# Fitting a minibinder to a bacterial exoribonuclease

A lone histidine stood out among the aromatic rings and acidic side chains of this binding site. It belonged to the target, a 3'-5' exoribonuclease from Pseudomonadota, which was paired with a 64-residue helical minibinder.

Target sequence: MINIFFDCEFTKLQQPLDPEPNEMISIGCISADGKQFYAENATALARSEYFSEFVVETVIPLLQGGEHQMRYADIAKNLRIWIESLDDTLQVGEDGTGQKNVMMWSDAPYFDWQHVEHMFDNYGWPSNLVRKPVALSFPSSIQQTRFFAAVEDAFKTFQPPLRRHHALDDAIANKYGFERATARRY

Starting binder: MSRPFRIRNQDDFKRAQRAVRIELGAGVMEDFADSKGGRPTESDVQAFLIELIEKHESLREALR

Backbone model:
Amino acid sequence: MINIFFDCEFTKLQQPLDPEPNEMISIGCISADGKQFYAENATALARSEYFSEFVVETVIPLLQGGEHQMRYADIAKNLRIWIESLDDTLQVGEDGTGQKNVMMWSDAPYFDWQHVEHMFDNYGWPSNLVRKPVALSFPSSIQQTRFFAAVEDAFKTFQPPLRRHHALDDAIANKYGFERATARRY
Amino acid sequence: MSRPFRIRNQDDFKRAQRAVRIELGAGVMEDFADSKGGRPTESDVQAFLIELIEKHESLREALR
Repeated sequence: MINIFFDCEFTKLQQPLDPEPNEMISIGCISADGKQFYAENATALARSEYFSEFVVETVIPLLQGGEHQMRYADIAKNLRIWIESLDDTLQVGEDGTGQKNVMMWSDAPYFDWQHVEHMFDNYGWPSNLVRKPVALSFPSSIQQTRFFAAVEDAFKTFQPPLRRHHALDDAIANKYGFERATARRY
Repeated sequence: MSRPFRIRNQDDFKRAQRAVRIELGAGVMEDFADSKGGRPTESDVQAFLIELIEKHESLREALR
């Protein structure tokens, strides 16, 4: 099983009575062995009127632009290729009938996954991806506390410094938190 | 006496989710999601978190 840790940033937190849906601004992914994917959604960035004040202050200043910024369709296609590249074993079927060896983990999958699902529904699912997210949620309170403490430690101690509200850096912090929460002693 | 906790942004959401997972247990959020067929809306999750905070003193204390 190959684990991906991912995070998305959005134009706003969707509010109950807001008829305008939020959009993905960026997605960051890191595999258990450290391979990375990062992209920014040029389509959403063109629509500044849908950015919440929080997002304008905390997310937008951290965007990198350049080669990371691409159309939504290109994000979906490049992410699919990247996910398929993580499993070098033979996988069966453009129709998704093969062994699914890749899982995606998020600290808030109920928000992040909707955009991953929308991208892959429209532009094709990776053949090796389990089509359900896994929450970064741990059965013991000790593990759960260790996870959160380790995530905070990552933001405080990594070099170069991880940036809160940057999709890739948030995913990297979650990977570190997972490793510390699930570490075994012999 | 403090104002009711509100979920105004992504940070507020993550604070509430963290408090729930620590104080009430990790499975609470996942059980709620399952009750919605695995696909709760953002509004569903926000309303659920507020309901839990209103019901549980330990959450209100953790979020002070």

Every structure and every verdict on binding here came from computation, not measurement. Each round applied several swaps to the running best, initially the starting binder. Swaps always refer to the binder, while three-letter residue names belong to the target unless marked otherwise.

## Helix 1 and its neighbours, from Phe54 to Phe148

Round 1 changed isoleucine 7 to threonine, glutamine 10 to serine, aspartate 11 to asparagine and glutamate 30 to arginine. The isoleucine had grazed Leu13 and Gln15, the glutamine and aspartate had rested against Phe54, and the aspartate and glutamate had hydrogen-bonded to His165 and Tyr110 respectively. The design ranked far worse. It could not be placed reliably on the target, leaving the cause open.

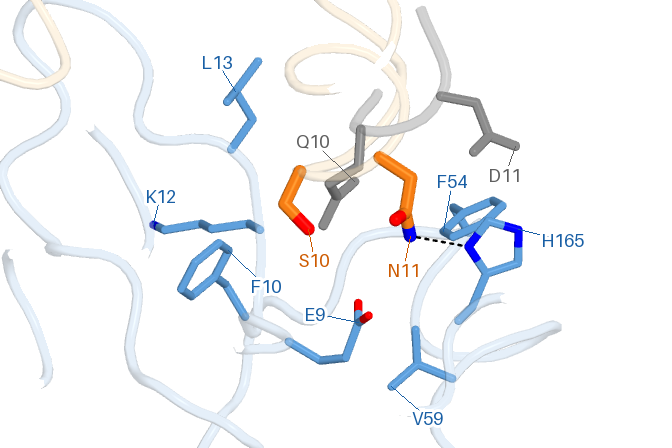
Glutamine 10 to serine and aspartate 11 to asparagine near Phe54 and His165, with old side chains gray, new ones orange and target residues blue. Each close-up shows one of several predicted models, with close polar atoms joined by dashes; the discussion ignores those that don't recur across predictions.

Round 2 tried isoleucine 7 to serine, arginine 18 to methionine, alanine 26 to tyrosine and arginine 39 to tyrosine. In that order, the originals had brushed Leu13, leaned on Phe148, met Ser137 and Phe138, and formed a salt bridge with Glu117. The predicted effect was strongly negative, and no dependable pose emerged to explain it.

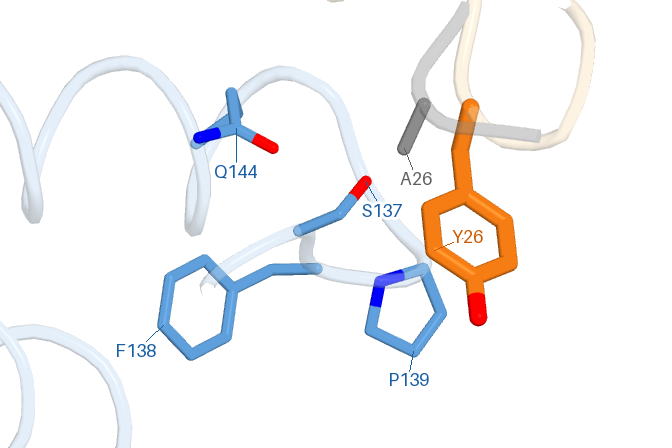
Alanine 26 to tyrosine beside Ser137 and Phe138.

Round 3 paired proline 4 to arginine with arginine 21 to leucine. The loop proline had no lasting target contact, while the arginine, on helix 1, had hydrogen-bonded to the Asp107 backbone and lain against Ser137 and Gln144. The modelled interface improved greatly, and this became the running best.

The leucine kept Ser137 and Gln144 and added Phe148, while position 4 still had no steady partner. A nonpolar side chain against that ring plausibly outweighed the lost hydrogen bonds, including one from the binder's Ala26 to Ser137, although neither swap was tested alone.

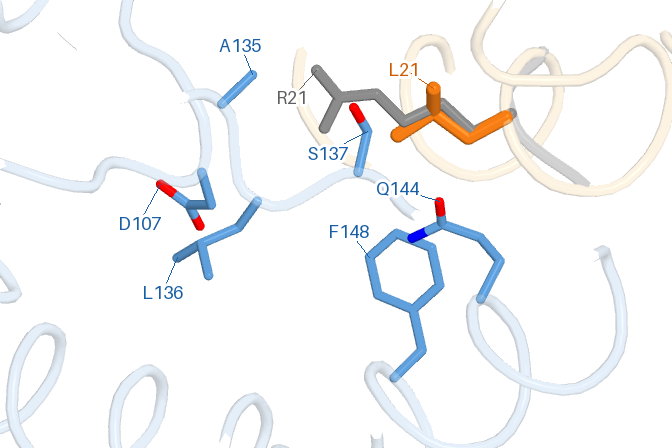
Arginine 21 to leucine among Asp107, Ser137, Gln144 and Phe148.

In round 4, leucine 21 to tyrosine altered that same contact, and arginine 39 to lysine replaced the loop partner of Glu117. The pair was expected to reduce affinity. Both new residues kept their predecessors' partners, so the contacts offered no clear explanation, though tyrosine may have been too bulky.

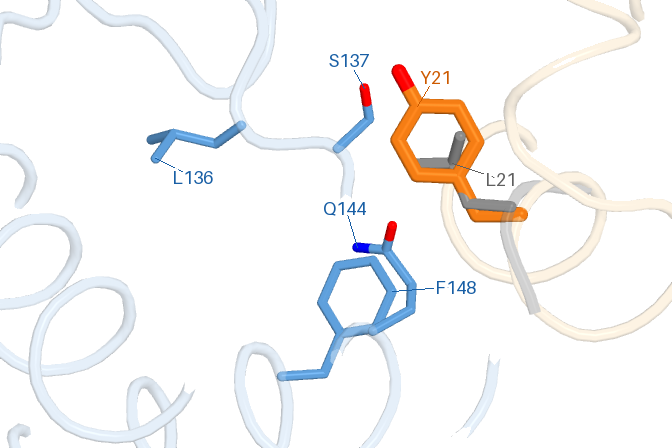
Leucine 21 to tyrosine beside Ser137, Gln144 and Phe148.

## The Tyr110 ridge and the acidic patch

Round 5 combined aspartate 11 to threonine, methionine 29 to isoleucine, proline 40 to isoleucine and glutamate 42 to glutamine. The aspartate had bonded to His165, and the methionine and proline had touched Tyr110. From helix 3, the glutamate had hydrogen-bonded to Asn22, Gln114 and the Gln14 backbone. This variant ranked worse. The bonds to His165, Asn22 and Gln114 disappeared, suggesting that the carboxylates suited those partners better than neutral groups did.

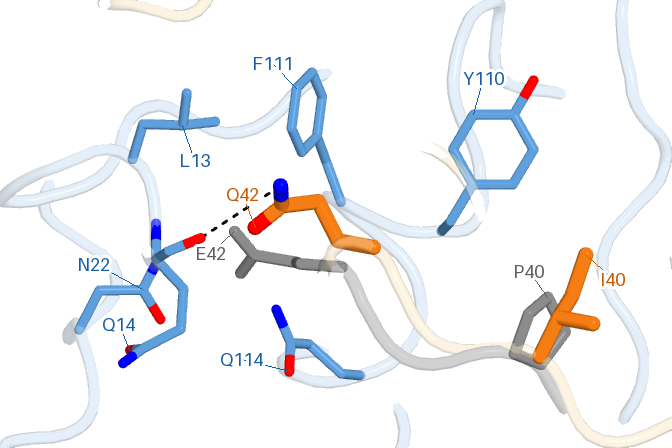
Glutamate 42 to glutamine and proline 40 to isoleucine near Asn22, Tyr110 and Gln114.

Round 6 brought asparagine 9 to serine, aspartate 11 to serine, lysine 14 to glutamate and glutamate 42 to aspartate. The first two had flanked Phe54, the lysine had formed salt bridges with Asp7 and Asp107, and the glutamate had held its hydrogen-bond network. The modelled interface deteriorated sharply, with no trustworthy placement. Repulsion between the new glutamate and the target's aspartates was one possible cause.

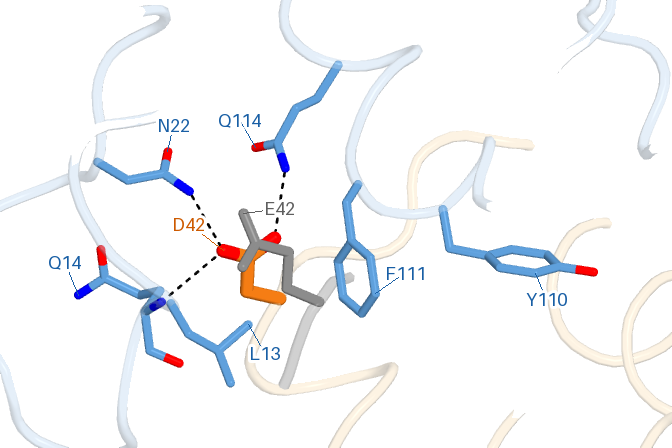
Glutamate 42 to aspartate near Gln14, Asn22 and Gln114.

Round 7 changed arginine 8 to lysine, glutamine 10 to arginine, aspartate 11 to leucine and arginine 18 to asparagine. Their respective partners had included Leu13 (faintly), Phe10, His165 and Phe148. A large drop in affinity was predicted. The new arginine formed salt bridges with Asp7, Asp107 and Asp112, but the His165 bond vanished and the binder's Leu21 left Phe148. The added charge pairs apparently could not make up for the other changes.

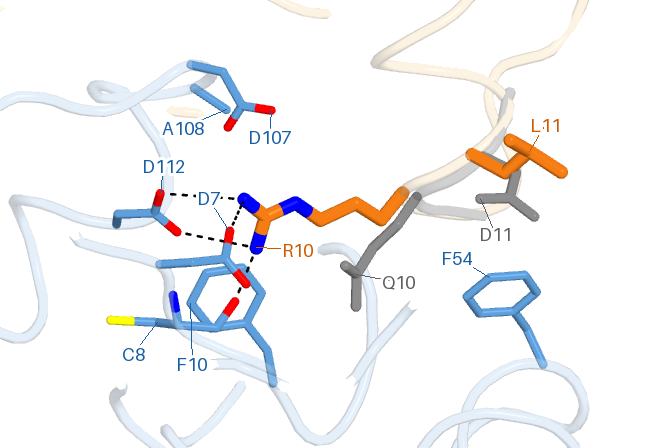
Glutamine 10 to arginine and aspartate 11 to leucine near Asp7, Phe54, Asp107 and Asp112.

Round 8 tested glutamine 10 to tyrosine and glutamate 30 to arginine, replacing a contact with Phe10 and a glancing one with Ser137. The ranking was essentially unchanged, and the running best stayed. The tyrosine nestled among Phe10, Lys12, Leu13 and Phe111 and bonded to the Lys12 backbone, while the arginine found no stable partner. More contacts did not by themselves mean a better prediction.

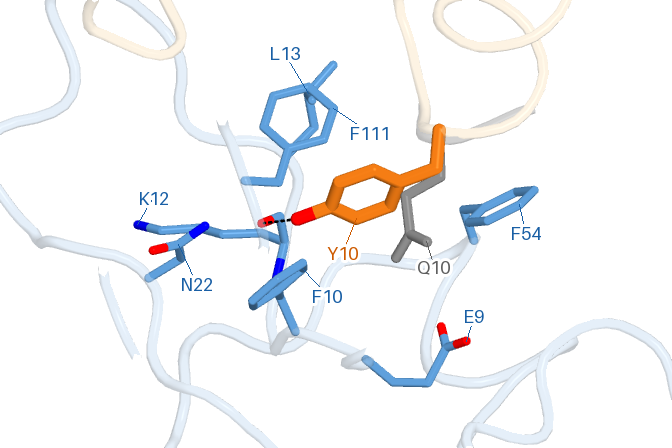
Glutamine 10 to tyrosine among Phe10, Lys12, Leu13 and Phe111.

## Packing around Phe148 and Tyr110

In round 9, arginine 18 to tryptophan and alanine 33 to isoleucine replaced residues that had lain on Phe148 and skimmed Tyr110. The predicted effect was negative. The tryptophan stayed on Phe148 and the isoleucine pressed against Tyr110, but the binder's Pro40 lost that tyrosine. The extra bulk may simply have displaced existing packing.

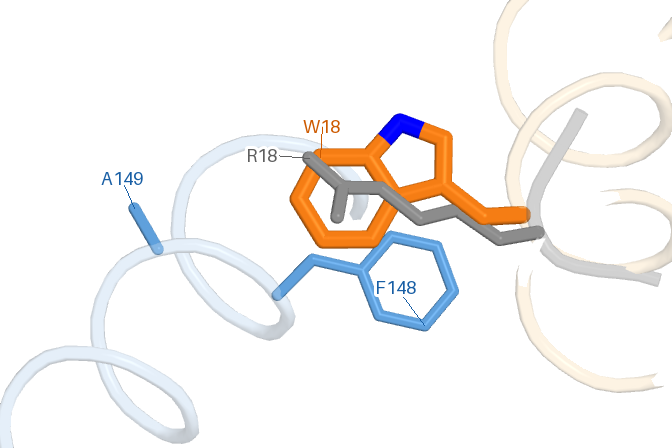
Arginine 18 to tryptophan beside Phe148 and Ala149.

Round 10 repeated leucine 21 to tyrosine at Phe148, now with serine 43 to valine, where the serine had lightly met Gln14, Gln15 and Pro16. The design ranked worse. The tyrosine kept the leucine's partners, and the valine settled against Gln14 and Pro16. Two setbacks sharing this tyrosine cast suspicion on it, though the contacts showed no defect.

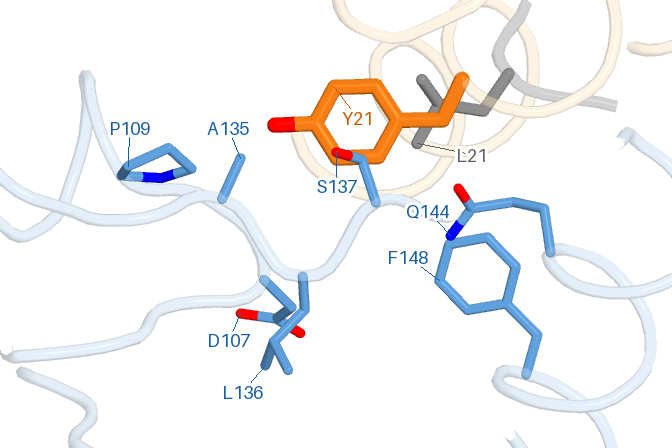
Leucine 21 to tyrosine with Asp107, Ser137, Gln144 and Phe148.

Round 11 made the swaps leucine 21 to aspartate, alanine 33 to tyrosine, proline 40 to isoleucine and glutamate 42 to valine. The leucine had met Phe148, the alanine and proline had bordered Tyr110, and the glutamate had linked Gln14, Asn22 and Gln114. The set was expected to reduce affinity greatly, and its position on the target was uncertain. A charge beside Phe148 and a valine unable to make side-chain hydrogen bonds were both plausible liabilities.

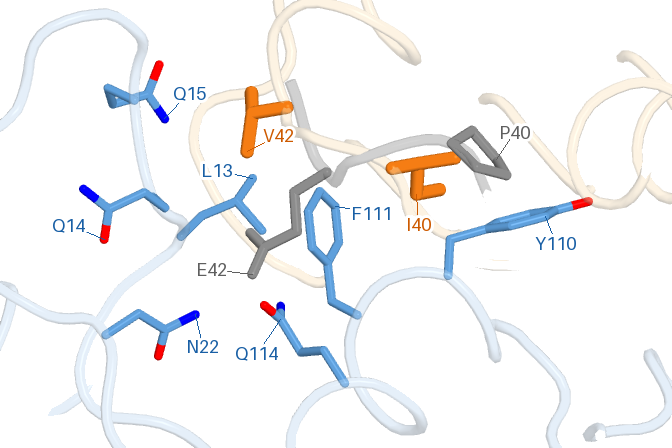
Glutamate 42 to valine and proline 40 to isoleucine near Asn22, Tyr110 and Gln114.

Round 12 joined arginine 8 to leucine with isoleucine 22 to tyrosine. The arginine had just reached Leu13, and the isoleucine had sat against Phe148. The modelled interface deteriorated markedly. Position 8 remained peripheral, the tyrosine only grazed Thr145, and both positions 21 and 22 lost Phe148. The larger ring probably did not fit there.

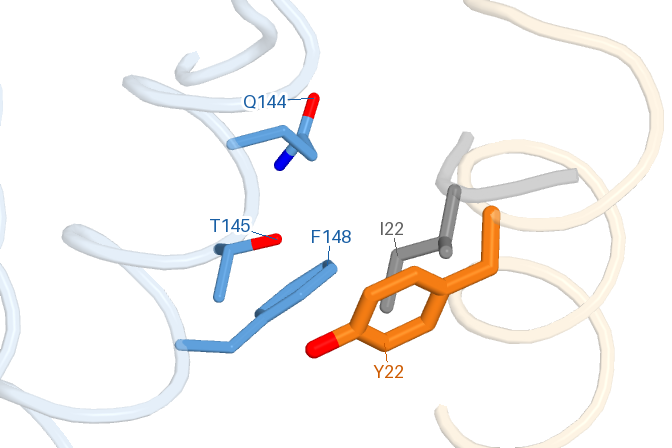
Isoleucine 22 to tyrosine near Gln144, Thr145 and Phe148.

Round 13 introduced isoleucine 7 to proline, glutamine 17 to glutamate, arginine 18 to alanine and isoleucine 22 to valine. Position 7 had brushed Leu13, the glutamine had bonded to the Asp107 backbone, and the other two had touched Phe148. The result ranked far worse. The glutamate bonded to the Tyr110 backbone instead, and although the valine retained Phe148, positions 18 and 21 lost it. The His165 bond also went, suggesting that helix 1 had shifted.

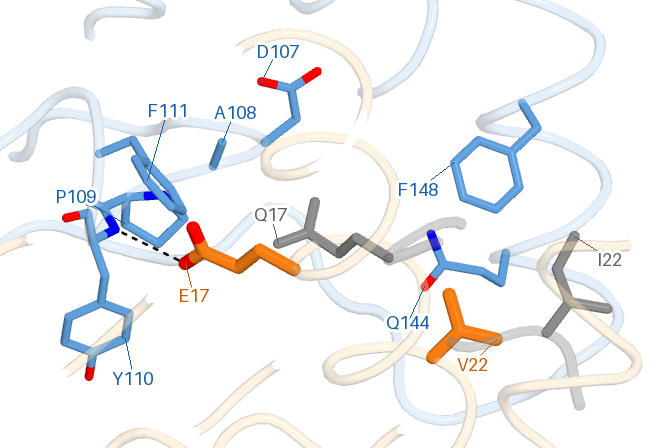
Glutamine 17 to glutamate and isoleucine 22 to valine near Asp107, Tyr110 and Phe148.

## The Leu13 loop and Phe111

Round 14 changed phenylalanine 13 to tyrosine, glutamate 23 to histidine, arginine 39 to lysine and glutamine 46 to methionine. The phenylalanine had met Phe111, the glutamate had no regular partner, and the arginine had paired with Glu117. The glutamine had touched Leu13 and bonded to the Gln14 backbone. Together the swaps were expected to enhance affinity, and all four entered the running best.

The tyrosine, on helix 1, reached Leu13, Ala108 and Phe111, while the methionine, on helix 3, spanned Leu13 and Phe111. The lysine kept the salt bridge, and the histidine made no lasting contact. Fuller coverage of this hydrophobic patch was a likely reason, though no single swap could be credited.

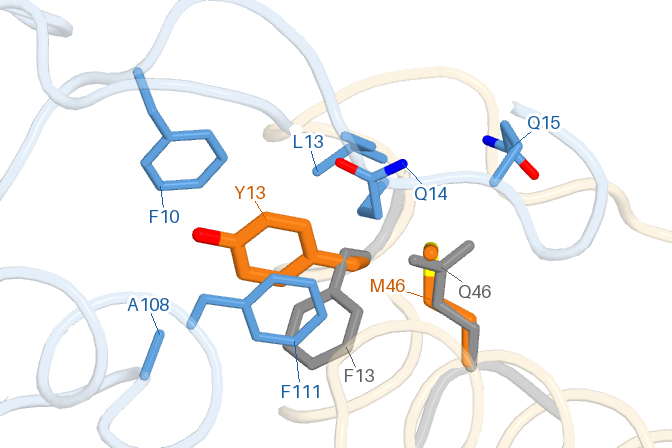
Glutamine 46 to methionine and phenylalanine 13 to tyrosine around Leu13, Ala108 and Phe111.

Round 15 tried isoleucine 7 to valine, glutamine 10 to serine, arginine 18 to methionine and methionine 46 to threonine. The originals had respectively skimmed the Leu13 loop, engaged Glu9 and Phe54, leaned on Phe148, and covered Leu13 and Phe111. The predicted effect was negative. The valine gained a backbone hydrogen bond to Gln15 and the new methionine kept Phe148, but the serine and threonine made only faint contacts, probably being too short.

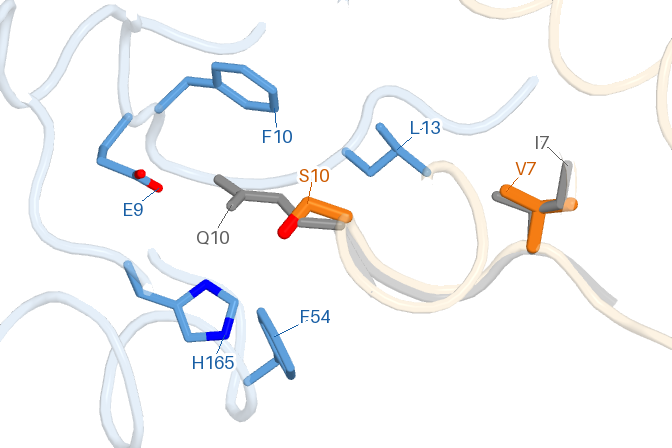
Glutamine 10 to serine and isoleucine 7 to valine near Glu9, Leu13 and Phe54.

## The whole interface

The best design came from round 14 and ranked far better than the start. It carried proline 4 to arginine, phenylalanine 13 to tyrosine, arginine 21 to leucine, glutamate 23 to histidine, arginine 39 to lysine and glutamine 46 to methionine.

Final binder: MSRRFRIRNQDDYKRAQRAVLIHLGAGVMEDFADSKGGKPTESDVMAFLIELIEKHESLREALR

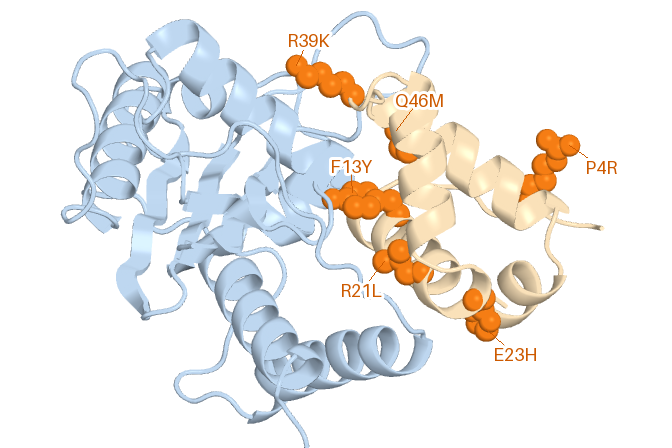
The final complex, with the target pale blue, the binder pale orange and side chains that differ from the start as orange spheres.

The predictions favored a binder that covered two hydrophobic patches. At the target's Phe148, that meant medium-sized aliphatic residues, the binder's Leu21 and Ile22, alongside its Arg18. At the target's Leu13 and Phe111, it meant an aromatic residue at binder position 13 and a long nonpolar one at 46.

Around these, the favored binders kept specific polar pairings: aspartate 11 with His165, lysine 14 with Asp107, glutamine 17 with the Asp107 backbone, a positive charge at 39 with Glu117, and glutamate 42 with Gln14, Asn22 and Gln114. Since swaps always came in groups, these preferences remained inferences. On that evidence, the predictions argued against bulky rings at 18, 21 or 22, new acids at 14, 17 or 21, short side chains at 10 or 46, and replacing the carboxylates at 11 and 42.